Designing a nanobody against a MarR family regulator

An arginine on one helix of the target, a MarR family transcriptional regulator from Coprobacillaceae, meets the starting nanobody in two ways: its charged tip forms a salt bridge, while its long side chain offers a surface to pack against. The rest of the site mixes methionines and aromatic rings with charged residues, many of them basic.

The target sequence is: MQENVKVMIDKVAVLRKVVGKYMMRNFKDMPLTGDQSRLLFVIKEHGHSQKEVAQYLHISDATLSVRIKRLEEAGYIIREQNPQDKRHSTVRLSKLGEEYLEICKDKMRHMEEVCSRGLTKEDHDAVLHMIDMIIKNMEDELKEEDDA

The starting nanobody sequence is: EVQLLESGGGLVQPGGSLRLSCAASGFTFDDFIMSWVRQAPGKGPEWVSGIDSFTGDKYYARSVKGRFTISRDNSKNTLYLQMNSLRAEDTAVYYCARMRFTVDSYGFFPTIDYRGQGTLVTVSS

The predicted pose of the binder on its target:
């Protein structure tokens, strides 16, 4: 039983590395980097407020402005002026940007399908439950050490 | 403190070769996937090549495969990029980058954790 815990922890680390390697290969021929792709997802939800986008990504307004300009020049983002305040604009995805995000979603969906081969819903739910329990056990132990 | 310092850039004629180096410090080099990323003037960043420093597995963008070779020396904490058969379109600032995989509600993204200041490669006749 105790050796199984050590083996399991090792396997989780291997799993994360293998999935990471797979995703690196998915992006090697994409026209945008992973950082740029993530920014497009965030803009799709929060592009009405560049401050919210910067906060979500934990970057400065200046850094975000440079990154948005690059994607706008590449045709993935459209800047829209506020007719009542022309100094403040919002950003949204262009048609090219939307199409790109669908490609990203398709690649992620395919990875999920590959990962799920041979697994039932019950298998998946059981793995999640067991991992959540282990996380909670370790978090509780760390909290007890802090309170002691 | 994590530090990445690129060197070896310069001016070269088409068809020429350059070897870039990246000295890494402040982390266990062989625990990470390391990459070269380049940025041409006025363009967005482009991933060029990566290496899993532990396994030695190497990855290349289609645009450079067969011309560029990534390598590392873990004892010196140094990453290399051998660039052969250089073309004008290879002109860019080349950055050494430590990679991570960002996971959030939108998915899995290979993102740059740390990068250096870059070294300029100019391919011109």
């Amino acid at each position: 039983m105790q050796e199984n815990v050590k083996v399991m922890i090792d396997k989780v680390a291997v799993l994360r590395k293998v999935v990471g390697k797979y995703m690196m290969r998915n992006f090697k021929d994409m026209p945008l980097t992973g950082d740029q792709s993530r920014l497009l997802f965030v803009i799709k939800e929060h592009g009405h407020s560049q401050k919210e986008v910067a906060q979500y990504l934990h970057i400065s307004d200046a850094t975000l402005s440079v990154r948005i300009k690059r994607l706008e020049e590449a045709g993935y983002i459209i800047r829209e002026q506020n007719p009542q305040d022309k100094r403040h604009s919002t950003v949204r995805l262009s048609k090219l940007g939307e199409e790109y995000l669908e490609i990203c979603k398709d690649k992620m969906r395919h990875m999920e399908e590959v990962c799920s081969r041979g697994l039932t819903k019950e298998d998946h739910d059981a793995v999640l439950h067991m991992i959540d329990m282990i996380i909670k056990n370790m978090e509780d132990e760390l909290k007890e050490e802090d309170d002691a | 403190e994590v530090q990445l310092l690129e060197s070896g850039g310069g001016l070269v004629q088409p068809g020429g070769s350059l070897r870039l180096s990246c000295a890494a410090s402040g982390f266990t080099f062989d625990d990470f996937i390391m990459s070269w990323v380049r940025q041409a003037p006025g363009k967005g960043p482009e991933w060029v090549s990566g290496i899993d420093s532990f396994t030695g597995d190497k990855y290349y963008a289609r645009s450079v495969k067969g011309r560029f070779t990534i390598s590392r020396d873990n004892s010196k904490n140094t990453l290399y990029l051998q660039m052969n058969s250089l073309r004008a379109e290879d002109t860019a600032v080349y950055y050494c980058a430590r990679m991570r995989f960002t996971v959030d509600s939108y998915g899995f993204f290979p993102t740059i954790d740390y990068r250096g200041q870059g070294t300029l490669v100019t391919v011109s006749s």

All structures here are modelled, so every effect on binding is a prediction rather than a measurement. Residues are numbered sequentially along each chain, not by an antibody scheme. Mutations are always in the binder, and each design is made from the best design so far.

In the starting binder, F54 in CDR2 has no stable contact with the target, and S105 in CDR3 only grazes target Y56. How, do F54D and S105R together change binding?

They boost predicted binding, and both are carried forward. D54 lies against target K17 and forms a salt bridge with it, while R105 forms another with target E45. Each mutation places an opposite charge beside a charged target residue, which plausibly explains the gain, though their shares cannot be separated.

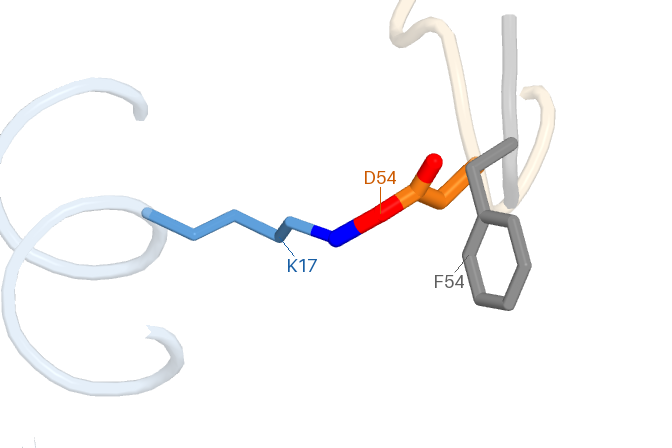
F54D is shown beside target K17, with the old side chain in gray, the new one in orange and the target residue in blue. The close-ups each come from a single predicted structure, whose polar contacts are dashed; a bond that most other predictions lack is treated as absent in the text.

Binder F32 in CDR1 makes no lasting target contact, while T102 in CDR3 rests against target R38. How is the thermodynamic favourability of binding affected by F32Y with T102I?

It is predicted to be essentially unaffected, and neither mutation is kept. Y32 still finds no partner, and I102 rests on R38 as threonine does. Binder F101 gains a backbone hydrogen bond to target R16, without evident benefit. Threonine and isoleucine both branch next to the backbone and may offer R38 a similar surface.

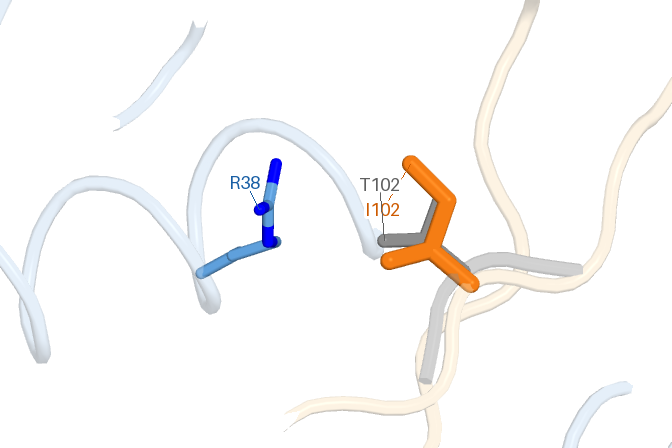
T102I is shown with target R38.

The ring of binder F101 in CDR3 lies over target G20. Should F101K be considered a downgrade from the best design so far?

Yes, it is predicted to be a large downgrade and is dropped. The model cannot place this binder with confidence, so there are no new contacts to read. Glycine leaves a bare patch on a helix that a flat ring can cover, and a flexible, charged lysine is probably a poor substitute, especially near target R16 and K21.

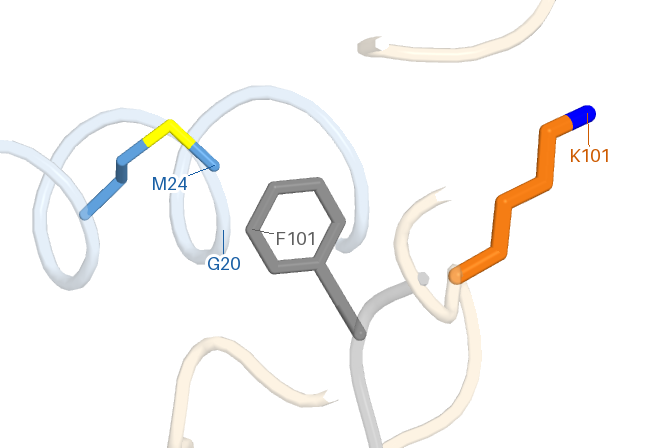
F101K is shown with target G20 and M24.

Binder F109, also in CDR3, nestles among target S37, R38, F41 and M108. Is the F109Y design predicted to be the better binder here?

No, it is predicted to be worse, so phenylalanine stays. Y109 retains R38, F41 and M108 but loses contact with S37. The only addition is a hydroxyl, which suggests that this pocket lacks either the room or a hydrogen-bond partner for it.

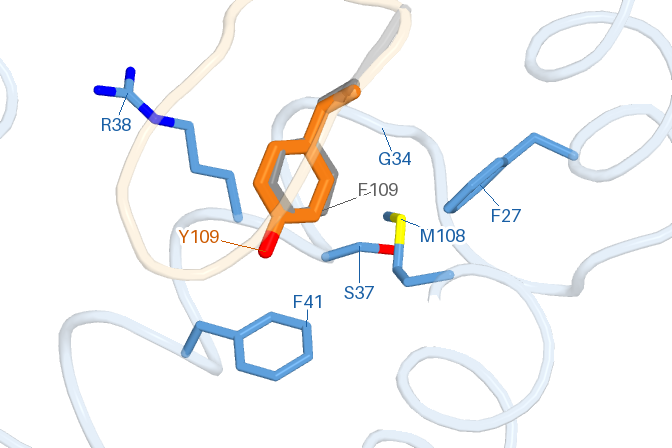
F109Y is shown among target F27, G34, S37, R38, F41 and M108.

Binder D54 has its salt bridge to target K17, and F108 in CDR3 leans on target M23. With D54S and F108V, would the binder hold the target more firmly?

Yes, it is expected to hold more firmly, and both mutations are carried forward. S54 hydrogen-bonds to K17, which now forms a salt bridge with binder D52. V108 touches target M111 as well as M23. Elsewhere, binder Y59 meets target M24, and binder F101 makes a backbone hydrogen bond to target R16. Valine may fit between the methionines more easily than a ring, and serine may leave K17 free for D52, but neither mutation is tested alone.

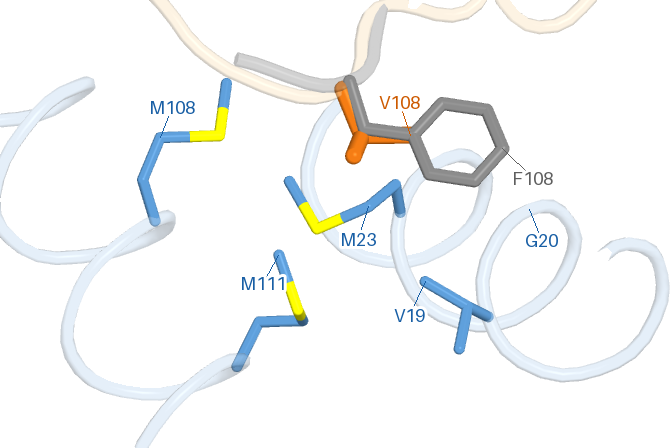
F108V is shown with target V19, G20, M23, M108 and M111.

Binder Y59 in CDR2 now sits against target M24. Does Y59Q make this nanobody a better binder?

Yes, by prediction it does, and this becomes the best design so far. Q59 hydrogen-bonds to the target backbone at K21 and R25 and lies along R25, while binder P110 gains contact with target M23. A slim, flexible amide apparently suits this stretch of helix better than a bulky ring, perhaps letting CDR3 settle closer too.

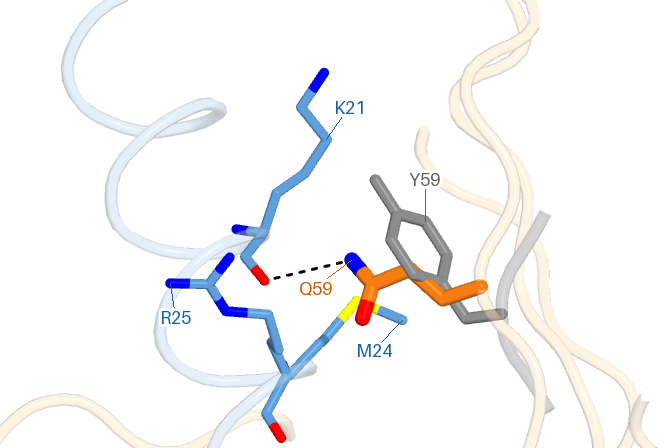
Y59Q is shown with target K21, M24 and R25.

Binder T111 in CDR3 rests on target D35. How does T111I change binding to the target?

It erodes predicted binding and is not kept. I111 still touches D35, but the neighbouring contacts shift: binder F109 gains target F27, and binder P110 loses target M23. A larger, wholly nonpolar side chain may be a poor neighbour for a carboxylate, or may nudge the loop out of place.

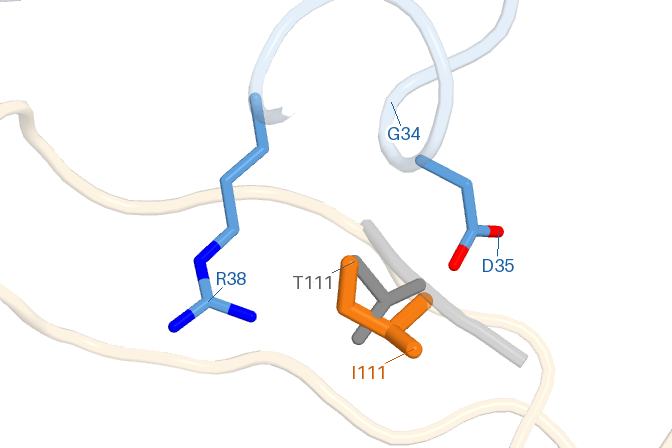
T111I is shown with target G34, D35 and R38.

Binder V108 fits against target V19, M23 and M111, and binder T111 remains on target D35. What happens to the favourability of binding with V108I and T111N?

It goes down sharply in the prediction, and both mutations are discarded. I108 keeps the two methionines but loses V19. N111 hydrogen-bonds to both the side chain and backbone of D35, while binder D104 gains a hydrogen bond to target Y56 and binder F109 reaches target G34. In the binder's framework, however, P45 leaves target T33 and Q36, and R62 loses its backbone hydrogen bond to target D29. The larger side chains may shift the whole binder at a cost that new hydrogen bonds cannot repay, though either mutation could be responsible.

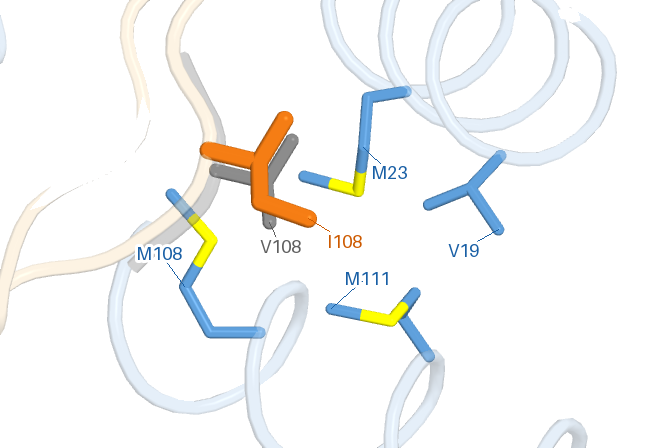
V108I is shown with target V19, M23, M108 and M111.

Neither binder F32 nor G56 in CDR2 is in regular contact with the target. Should F32Y with G56D count as a downgrade?

No, it is predicted to be essentially a lateral move, and the best design so far stands. Y32 and D56 do not engage the target either, which probably explains why the added hydroxyl and charge matter so little.

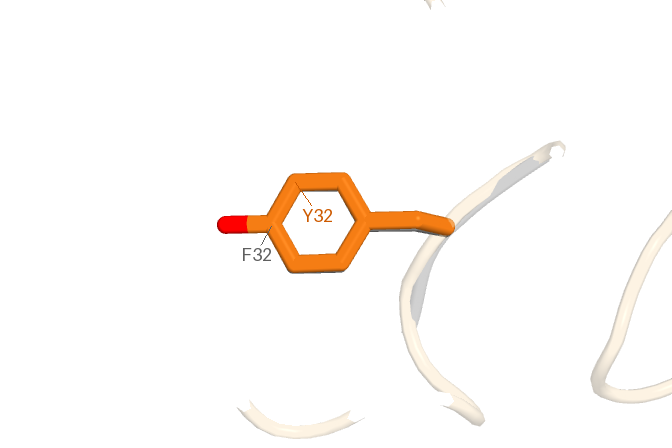
F32Y is shown, with no target residue near enough to be drawn.

Binder D57 in CDR2 forms a salt bridge with target K21, while R100 in CDR3 has no consistent target partner. Is the design with D57E and R100N predicted to be the better binder?

No, it is predicted to be far worse and is set aside. E57 bridges to target K21 and R25, and N100 hydrogen-bonds to target R16. Binder M99 also gains target M24. Target K17 pairs with binder D31 but loses binder D52 and S54, and binder P45 leaves target T33. Disturbing the arrangement around K17 may be costly, or R100 may support the shape of CDR3. This design cannot distinguish the two.

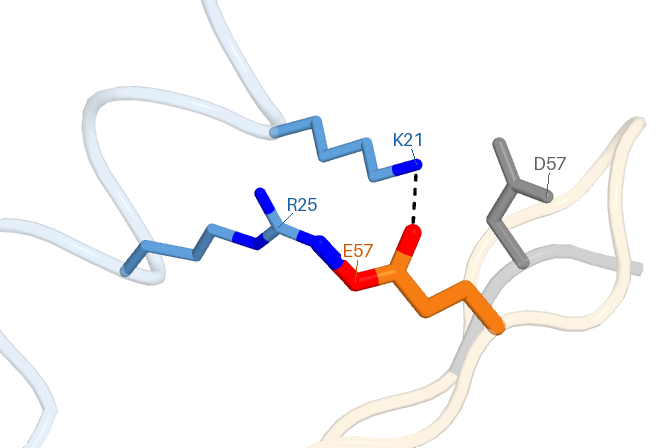
D57E is shown with target K21 and R25.

Binder F32 still has no steady partner, and T111 still touches target D35. Would the binder grip more firmly with F32Y and T111I together?

No, it is expected to grip less firmly, and the pair is not kept. Y32 stays unengaged and I111 stays on D35. As with T111I alone, binder F109 gains target F27 and binder P110 loses target M23, and here binder P45 also loses target Q36. The resemblance to that single mutation points to isoleucine as the likely cause.

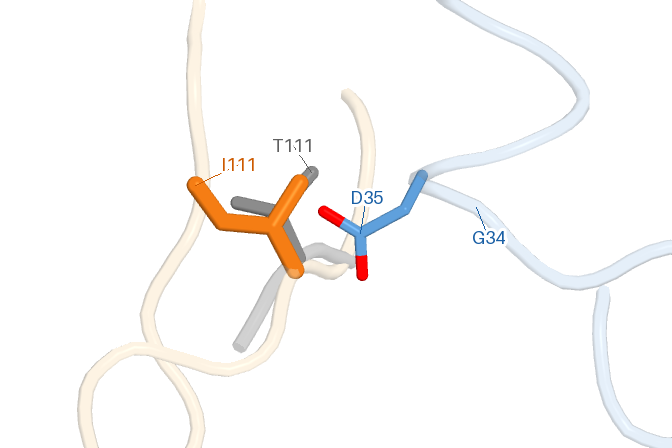
T111I is shown with target G34 and D35.

Binder Q59 hydrogen-bonds to the target backbone at K21 and R25, and binder T102 lies against target R38. Do Q59Y and T102I make a better binder?

No, they make a worse one in the model, so Q59 and T102 remain. Y59 returns to target M24 and gives up the backbone hydrogen bonds, I102 stays on R38, and binder P45 loses target T33 and Q36. Since Y59Q helps by itself and T102I changes little alongside F32Y, losing glutamine is the likelier explanation.

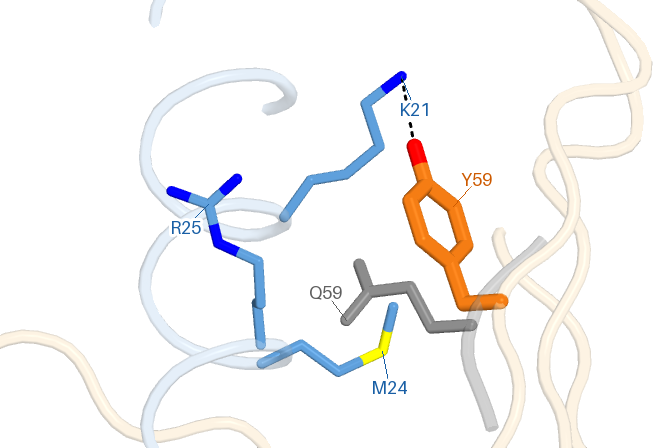
Q59Y is shown with target K21, M24 and R25.

Binder F109 occupies its pocket of target S37, R38, F41 and M108, with binder T111 nearby on target D35. How do F109E and T111D change binding?

They erode predicted binding severely and are rejected. No reliable bound arrangement emerges, so any explanation rests on chemistry. Glutamate would put a charge in place of a well-packed ring, and aspartate would face the like charge of D35. Either could outweigh an attraction to R38.

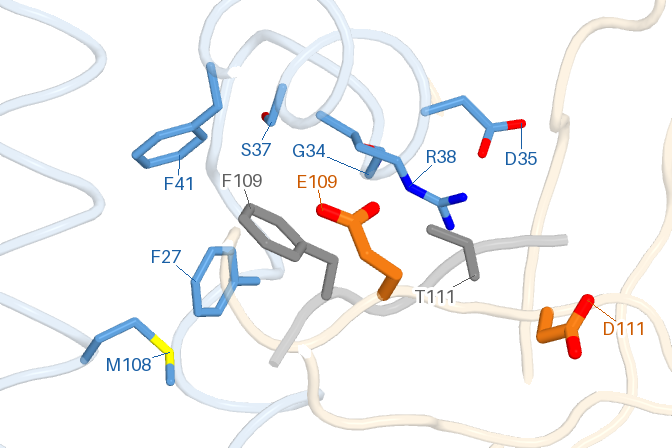
F109E and T111D are shown with target F27, G34, D35, S37, R38, F41 and M108.

Binder S54 hydrogen-bonds to target K17, and M99 in CDR3 just brushes target M24. How do S54D and M99E affect the favourability of binding?

The computed favourability falls a long way, and neither mutation is adopted. D54 forms a salt bridge with K17 while binder D52 loses its own, and E99 still only brushes M24. Binder D57 gains a salt bridge to target R25, but binder I33 and P45 lose target K21 and Q36, respectively. D54 appears in an earlier improved design, so an unpaired charge at 99 beside a methionine is a reasonable suspect, although competition between D52 and D54 may contribute.

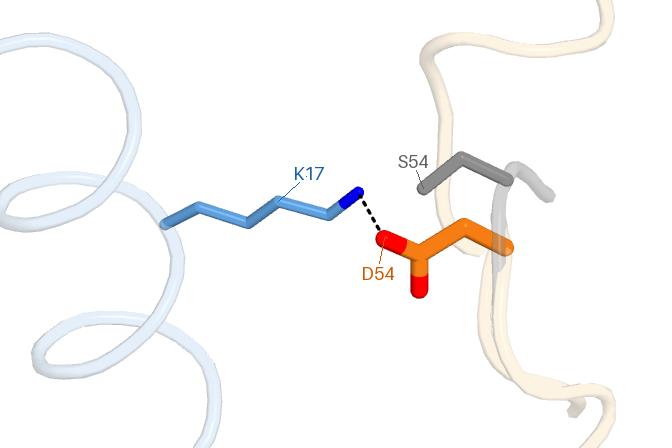
S54D is shown with target K17.

Binder F32 and R100 both lack persistent target contacts. Should F32Y with R100N be considered a downgrade from the best design so far?

Yes, the predicted downgrade is large, and both are dropped. Y32 grazes target R16, and N100 hydrogen-bonds to it. Binder D104 and F109 gain packing against target R38 and G34, respectively, but binder P45 loses target T33 and Q36, and binder R62 loses its backbone hydrogen bond to target D29. Both designs containing R100N fare far worse, whereas F32Y appears in two that change little. R100 may therefore help position the loop, a role its target contacts do not reveal.

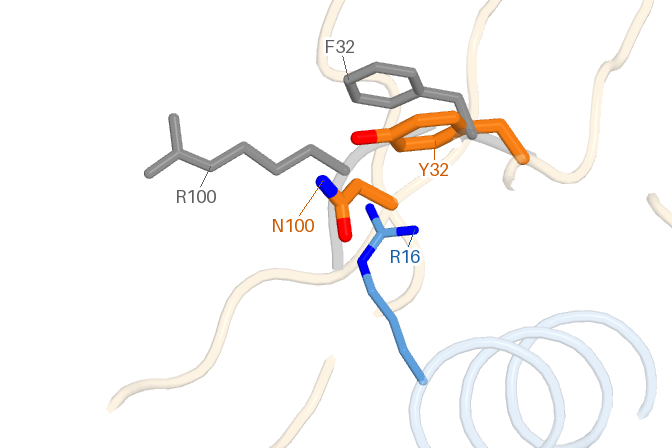
R100N and F32Y are shown with target R16.

The best design overall is the one completed by Y59Q. It differs from the start by F54S, Y59Q, S105R and F108V, has a confidently modelled interface, and is predicted to bind far better than the starting nanobody.

Its sequence is: EVQLLESGGGLVQPGGSLRLSCAASGFTFDDFIMSWVRQAPGKGPEWVSGIDSSTGDKQYARSVKGRFTISRDNSKNTLYLQMNSLRAEDTAVYYCARMRFTVDRYGVFPTIDYRGQGTLVTVSS

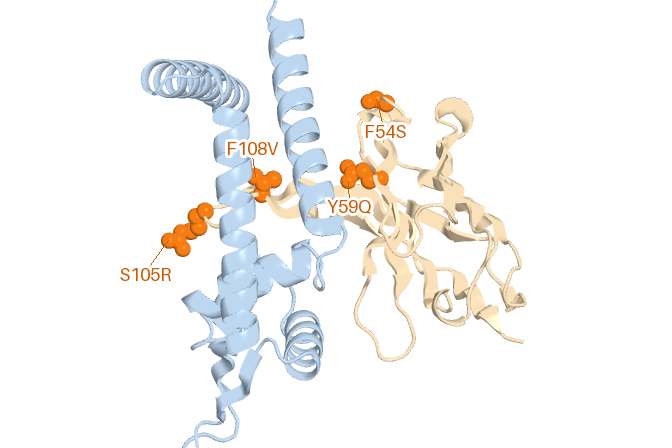
The whole final complex is shown with the target in pale blue, the binder in pale orange and the side chains that differ from the start as orange spheres.

Against this target, the predictions favor a closely fitted hydrophobic core in CDR3. That means phenylalanine at binder position 101 over target G20 and M24, and phenylalanine at 109 among target S37, R38, F41 and M108. The best design also has a compact valine at 108 against target V19, M23 and M111, though that position is only ever changed alongside another. Beside target D35, threonine at 111 fares better than any design that replaces it.

Around this core, the predictions favor polar partners for the target's charged surface. In CDR2, D52, S54 and D57 engage target K17 and K21, and Q59 reaches the helix backbone. In CDR3, D104 pairs with target R38 and R105 with target E45. Framework contacts from P45 to target T33 and Q36, and from R62 to target D29, appear worth preserving, as do binder M99 and R100, while the mutations tried at 32, 56 and 102 offer no evident gain. The predictions argue against charges in the hydrophobic core, a hydroxyl on the ring at 109, extra bulk at 111, and new hydrogen bonds or salt bridges that come at the expense of contacts elsewhere.